Mutating a nanobody against a DUF7674 domain protein

The target is a DUF7674 domain-containing protein from Gemmatimonadota.

Target sequence: MSSFLESTLLSSCPDLRESWQAHRRSFGPGEEPDDQMLLDAVRRHVLGLLAAGRAAEFSRFARALERLIGEADPILYDLLREGLLRPLARDVREAGVEPSCVAPYLGARTSLAWPKEP

Starting nanobody, numbered sequentially along the chain: QVQLVESGGGLVQAGGSLRLSCAASGRTSVLKAYGWFRQAPGKERESVAAIKTSDGSTHYADSVKGRFTISRDNSKNTVYLQMNSLKPEDTAVYYCAASLFDDAGDAFWMHYWGQGTQVTVSS

Folding the sequences together gives this model.
Amino acid sequence: MSSFLESTLLSSCPDLRESWQAHRRSFGPGEEPDDQMLLDAVRRHVLGLLAAGRAAEFSRFARALERLIGEADPILYDLLREGLLRPLARDVREAGVEPSCVAPYLGARTSLAWPKEP
Amino acid sequence: QVQLVESGGGLVQAGGSLRLSCAASGRTSVLKAYGWFRQAPGKERESVAAIKTSDGSTHYADSVKGRFTISRDNSKNTVYLQMNSLKPEDTAVYYCAASLFDDAGDAFWMHYWGQGTQVTVSS
Repeated sequence: MSSFLESTLLSSCPDLRESWQAHRRSFGPGEEPDDQMLLDAVRRHVLGLLAAGRAAEFSRFARALERLIGEADPILYDLLREGLLRPLARDVREAGVEPSCVAPYLGARTSLAWPKEP
Repeated sequence: QVQLVESGGGLVQAGGSLRLSCAASGRTSVLKAYGWFRQAPGKERESVAAIKTSDGSTHYADSVKGRFTISRDNSKNTVYLQMNSLKPEDTAVYYCAASLFDDAGDAFWMHYWGQGTQVTVSS
């Protein structure tokens, strides 16, 4: 588990941090959550924010994401793009979230990494 | 934008039956899973039953398996919990929940919650 990835994303999502830490404690030795499991939890939470119109909270997440992308080496960048951005973009579309709820909050680097319209 | 409203709770004698209903309104077509959860006084909330909207597959807690049945009426956007052979240990507030994710048995992944309905089973 990347502690930088975890601390950065969870500090931007304080409501998720408490429930994630409780969830994490339910795992035994050798059952520790990996980076993708963390990204799935973040994605689920952020989709809920967007579906509820909680724009200030989404904006906080988007700023943390922009920082992560800007500091990412190629391995982390691919993880963020393929493990978070691509699935989130699909979830946003399938949940009927308007593009105006997402695009204005994304930083420049995140916008470039975000999947393009098919 | 999704609302869940439970009904059908009440007082029943041990060995009796109740049927809980969960009416979903709003943008229900985006929901991928529904679940029933319960919380007894002084205890943590626990999963009871769940159903996926994609294929109708179900999951039950061991403590209710064979006694409770979850079902869904697509035409009415309603999920039911048929509770038979009720025991005093089933006394709890029952909550309906729904998820935008295809995860049917874990409160951690649920996005929407009802307000709860009380079920009391007397001995």

Every structure and binding change here reflects a model's prediction for that variant rather than a measurement.

The predicted effect of the nanobody mutation D103->E on binding is favorable. In CDR3, the aspartate only grazes target R44, and the longer glutamate keeps the charge but finds no lasting partner, so the contacts do not explain the gain. This design becomes the baseline, the best so far, on which new mutations are made.

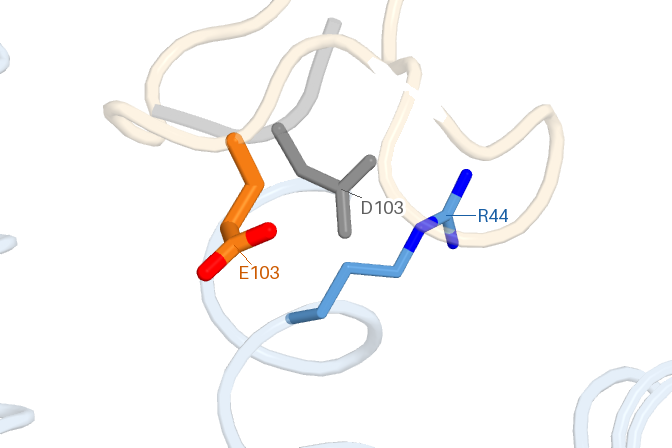
D103->E near target R44, with the old side chain in gray, the new one in orange and the target in blue. The close-ups each come from a single predicted structure, whose polar contacts are dashed; the text follows the consensus of the predictions, so the two can differ.

F101->I is expected to improve binding. The CDR3 phenylalanine lies against target R43, R44 and L47, whereas isoleucine touches only R44. A smaller, branched hydrophobic group may sit more comfortably on this helix, even though it covers less of it. I101 joins the baseline.

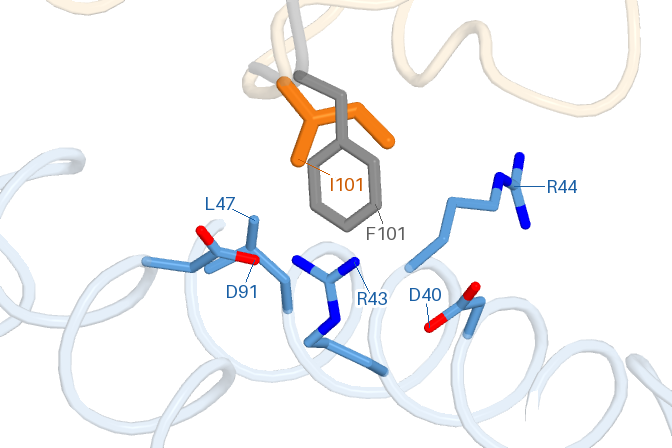
F101->I beside target R43, R44 and L47.

Predicted binding by the I101->K/D106->G/H111->Q variant trails far behind that of the baseline. In the baseline's CDR3, I101 rests on target R44, H111 hydrogen bonds to that arginine's backbone, and D106 brushes target H23. The variant cannot be placed reliably. Lysine may be repelled by the target's arginines and glycine may loosen the loop, but the effects cannot be separated.

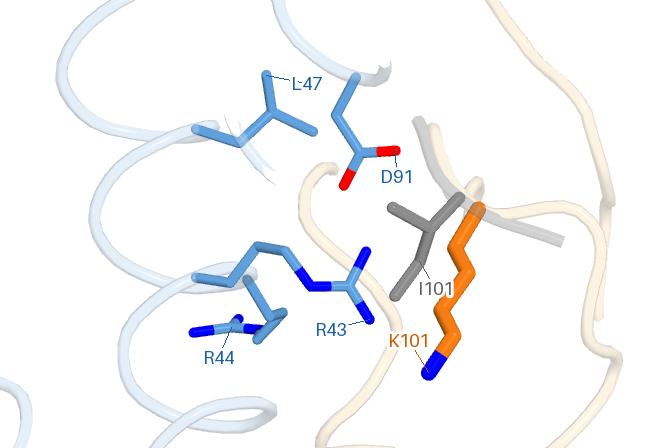
I101->K laid onto the earlier design's pose, near target R43, R44, L47 and D91.

Introducing R27->M/F108->Y/M110->D will, by prediction, sharply lower binding to the target. Beforehand, R27 in CDR1 hydrogen bonds to the backbone of target G96. In CDR3, F108 nestles among target L16, S19, W20, H23 and A41, and the backbones of F108 and M110 bond to target R44. No dependable pose remains, perhaps because the added hydroxyl and charge disturb this closely packed stretch.

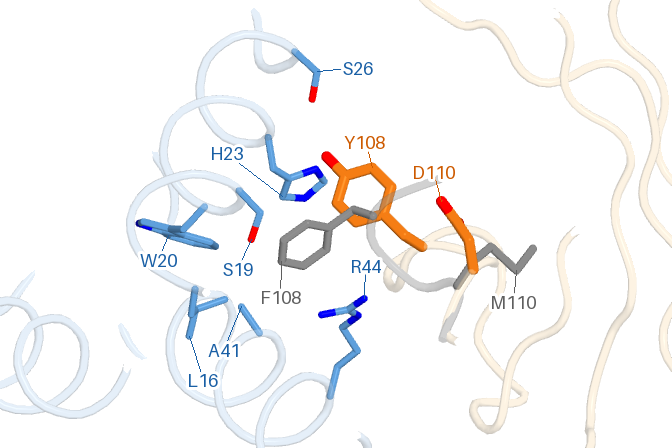
F108->Y/M110->D laid onto the earlier design's pose, with target L16, W20, H23, A41 and R44.

For K32->H, the computed change in binding is a large decrease. The CDR1 lysine lies along target E94 and forms a salt bridge with it. Histidine, shorter and mostly neutral, still touches E94 but loses the bridge, which suggests that the charge pairing is what matters.

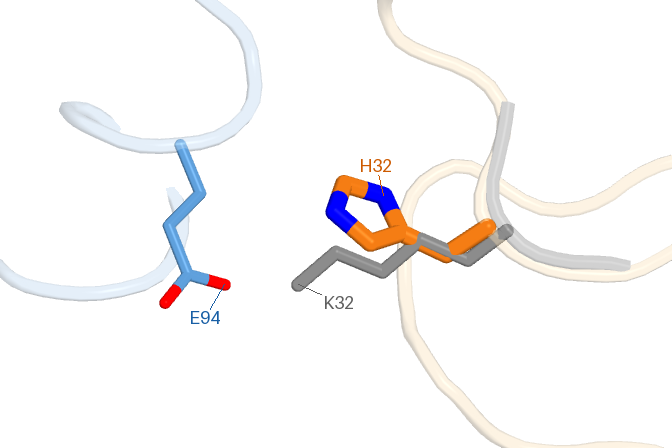
K32->H next to target E94.

The modelled effect of Y112->R on binding is strongly unfavorable. This CDR3 tyrosine only skims target A51, yet the arginine variant has no reliable placement. So slight a contact does not explain the loss; the ring may instead support the loop's shape.

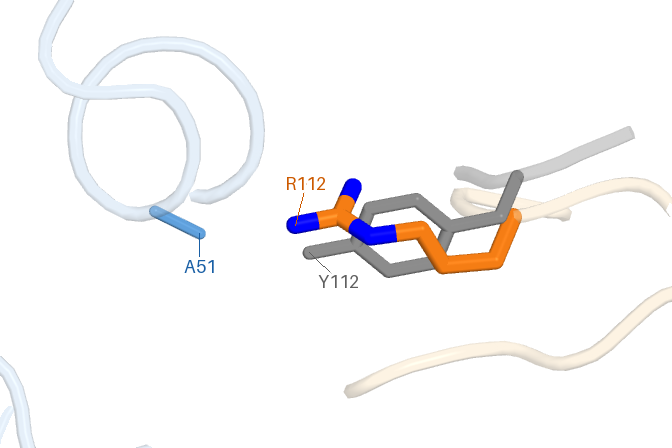
Y112->R near target A51.

F108->Y alone is expected to weaken binding greatly. Phenylalanine occupies the largely nonpolar pocket formed by target L16, S19, W20, H23 and A41, and with tyrosine the binding mode becomes uncertain. The only addition is a hydroxyl, which probably finds neither room nor a hydrogen bond partner there.

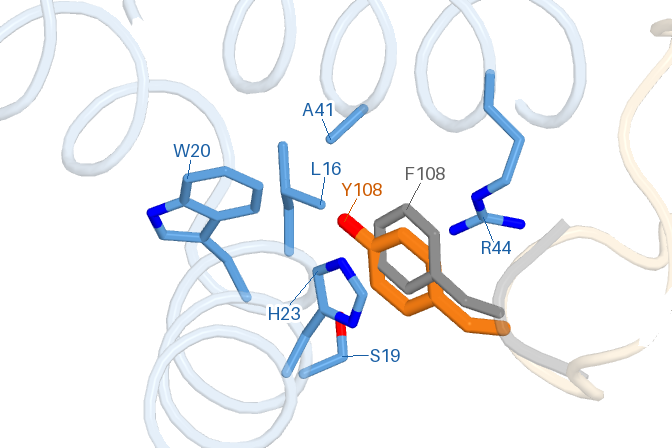
F108->Y among target L16, S19, W20, H23, A41 and R44.

Computed binding by the R27->G/V30->Y/F108->L variant falls far short of the baseline's. The mutations replace the arginine that bonds to target G96, enlarge the CDR1 valine resting on target A95, and take the aromatic ring out of the pocket. No trustworthy pose emerges, and any of these changes could contribute.

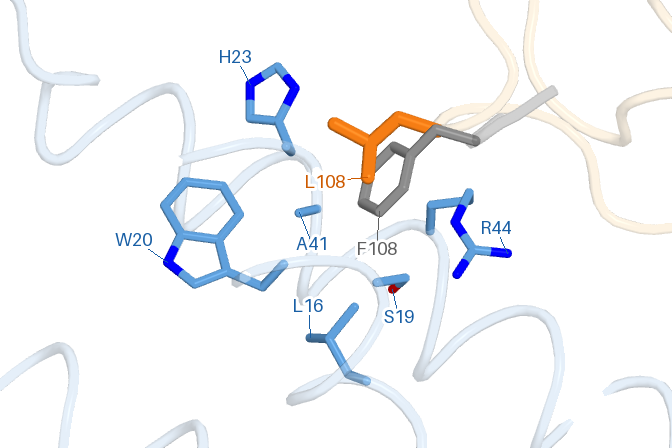
F108->L with target L16, S19, W20, H23, A41 and R44.

Introducing D106->E is predicted to leave binding about the same. Either acid at this CDR3 position makes only glancing contact with target H23, so the extra methylene seems to offer nothing. The baseline keeps D106.

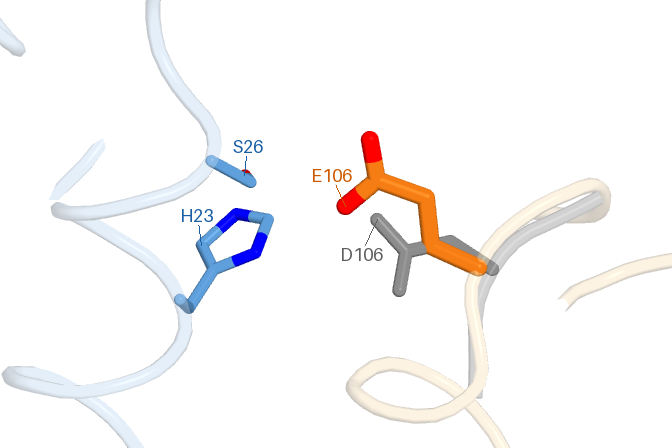
D106->E near target H23 and S26.

For D106->Q/F108->Q/W109->Q, the predicted change in binding is a steep decrease. In the baseline, D106 is peripheral, F108 fills its pocket, and its CDR3 neighbor W109 covers target D40, A41 and R44. The variant has no convincing pose. Flexible, polar glutamines are probably poor substitutes for two broad aromatic surfaces.

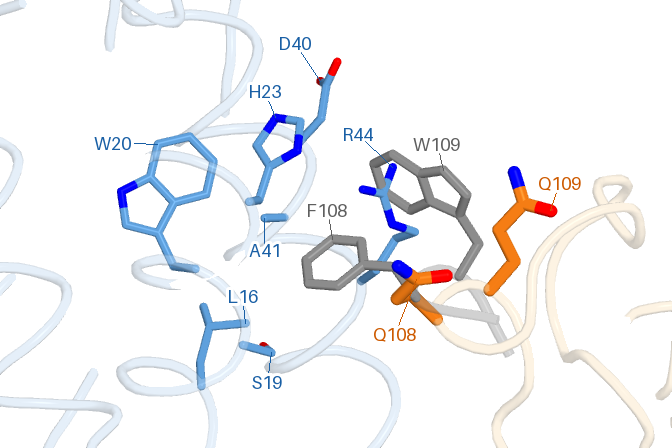
F108->Q/W109->Q facing target L16, W20, H23, D40, A41 and R44.

The computed effect of W109->Y on binding is unfavorable. Tyrosine still meets target D40 and R44 but no longer reaches A41, and binder F108 loses touch with target L16. The larger tryptophan ring appears both to cover the helix and to help seat its neighbor.

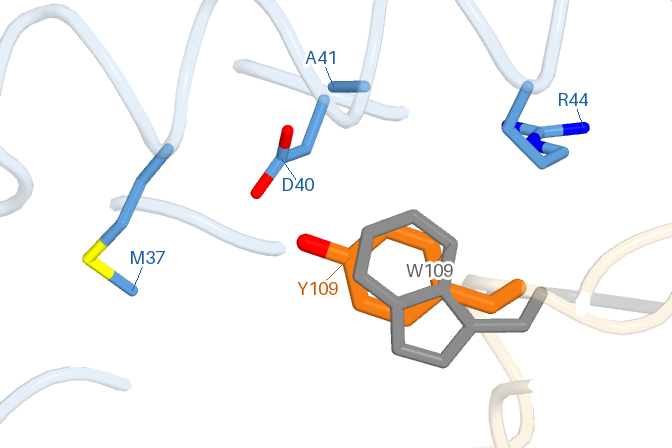
W109->Y against target M37, D40, A41 and R44.

Y112->N is expected to weaken binding severely. The faint contact with target A51 disappears, which seems too little to account for the drop. With both arginine and asparagine faring badly, a structural role for the tyrosine is plausible.

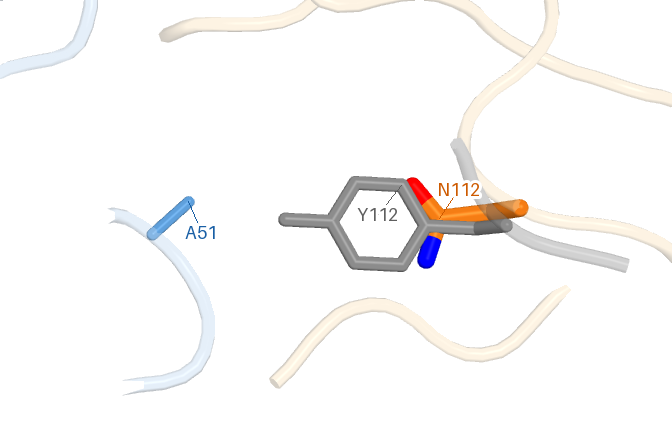
Y112->N beside target A51.

Predicted binding by the D55->S/E103->D/A104->Y variant surpasses that of the baseline. None of the replaced residues has a stable target contact, and S55 in CDR2 gains none. In CDR3, however, the restored D103 forms a salt bridge with target R43, while Y104 lies against target M37 and D40 and hydrogen bonds to D40. Binder W109 now reaches target M37, and binder K32 adds a salt bridge to target D91, though it also nears the like-charged R90.

Since D103 lacks its bridge in the starting design, the tyrosine may help position it, but this design cannot apportion the credit. All three mutations enter the baseline.

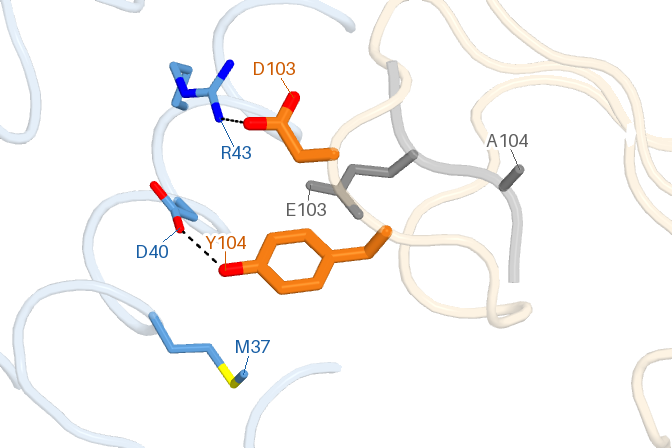
E103->D/A104->Y with target M37, D40 and R43, the old binder laid onto the new pose.

Introducing Y104->F will, as modelled, greatly lower binding to the target. Without the hydroxyl, the hydrogen bond to target D40 is gone and the ring no longer settles on M37 or D40. The salt bridges from binder D103 to target R43 and binder K32 to target D91 also vanish, suggesting that the hydroxyl holds a wider arrangement in place.

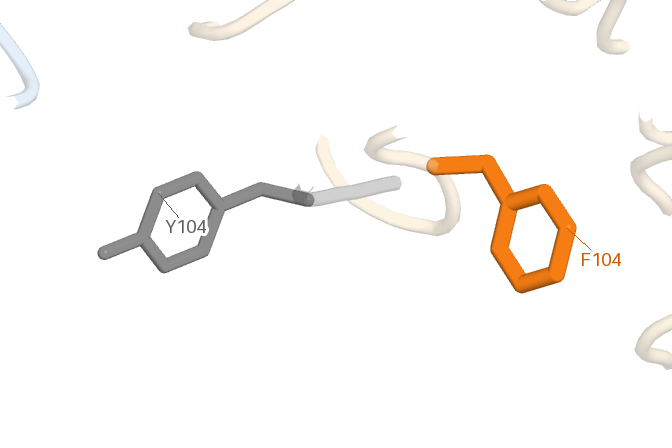
Y104->F, with the old binder laid onto the new pose.

For F108->L alone, the computed change in binding is a large decrease. Leucine is hydrophobic too, yet the nanobody can no longer be placed with confidence. The pocket by target W20 and H23 apparently needs the size and flat shape of phenylalanine as well as its nonpolar character.

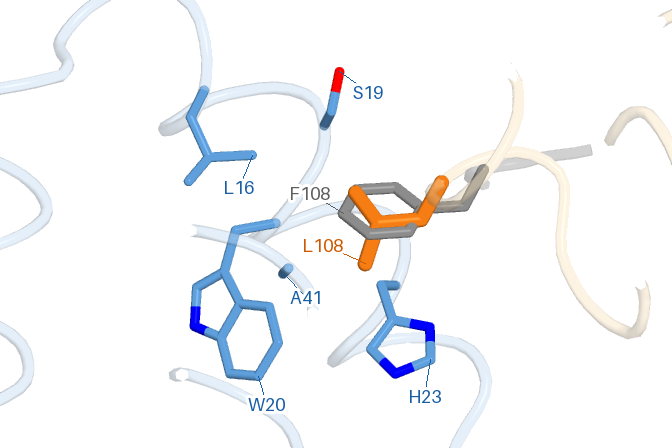
F108->L among target L16, S19, W20, H23 and A41.

On the current baseline, the predicted effect of D106->E is strongly unfavorable. The light touch on target H23 persists, but the bridges from binder D103 to target R43 and binder K32 to target D91 are lost. The earlier baseline, which tolerates this mutation, has neither bridge to lose. The longer side chain may upset the newer loop arrangement, so a neutral result need not transfer between backgrounds.

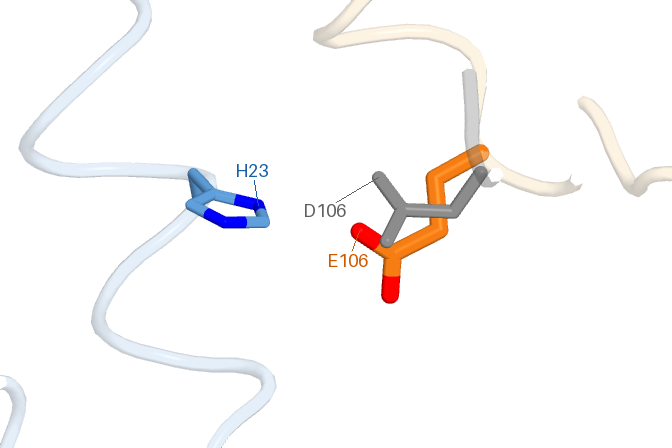
D106->E beside target H23.

L100->R is expected to weaken binding drastically. The CDR3 leucine makes a hydrophobic contact with target L47, and the variant finds no reliable pose. Arginine probably suits neither that nonpolar patch nor a helix that already carries the positive R43 and R44.

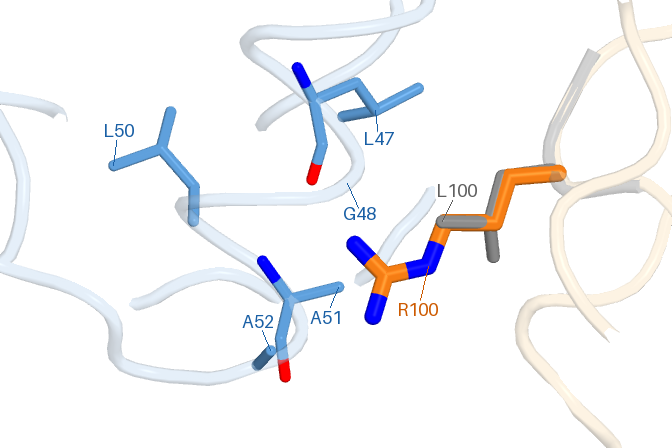
L100->R laid onto the earlier design's pose, near target L47, G48 and A51.

Modelled binding by the L100->R/F108->W/H111->D variant lags far behind that of the baseline. The mutations alter the residues that meet target L47, the W20 pocket and R44, and leave the pose uncertain. Tryptophan may be too bulky, and aspartate cannot normally donate a hydrogen bond as histidine can. However, L100->R is damaging by itself, so neither companion can be judged.

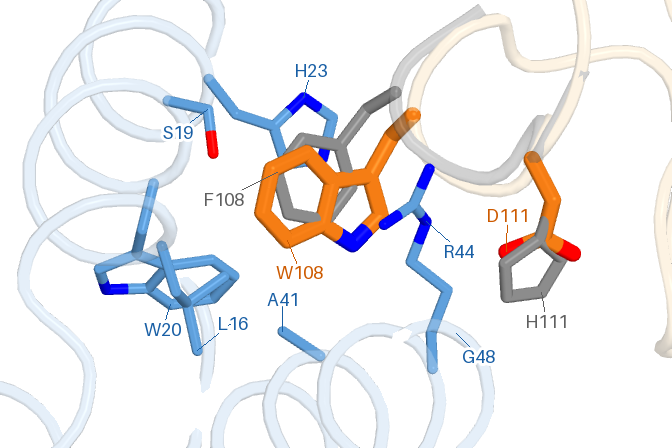
F108->W/H111->D laid onto the earlier design's pose, with target W20, H23, A41, R44 and G48.

The best design overall carries D55->S/F101->I/A104->Y, with position 103 back at its original aspartate. Its interface is confidently modelled, and it is predicted to bind far better than the starting nanobody.

Final sequence: QVQLVESGGGLVQAGGSLRLSCAASGRTSVLKAYGWFRQAPGKERESVAAIKTSSGSTHYADSVKGRFTISRDNSKNTVYLQMNSLKPEDTAVYYCAASLIDDYGDAFWMHYWGQGTQVTVSS

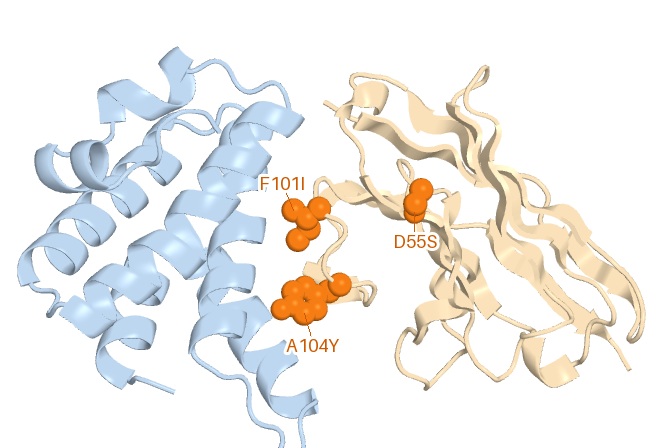
The final complex, with the target in pale blue, the binder in pale orange and the side chains that differ from the start as orange spheres.

The predictions favor a binder whose CDR3 fits closely against the target's helices: phenylalanine at 108 in the pocket around W20, tryptophan at 109 over D40 and A41, leucine at 100 on L47, and a compact isoleucine at 101 on R44. Target R44 also makes hydrogen bonds with binder H111 and the backbone of positions 108 to 110. Around this core, the favored polar contacts are tyrosine at 104 bonding to target D40, aspartate at 103 pairing with target R43, and lysine at 32 bridging to target D91 and E94. Binder R27 and V30 meet target A95 and G96, though neither is tested alone.

The predictions argue against adding a hydroxyl or losing the ring at binder position 108, shrinking 109, putting a positive charge at 100, or removing the charge at 32 or the hydroxyl at 104. They also favor keeping Y112 and, in the final arrangement, D106, although both hardly meet the target.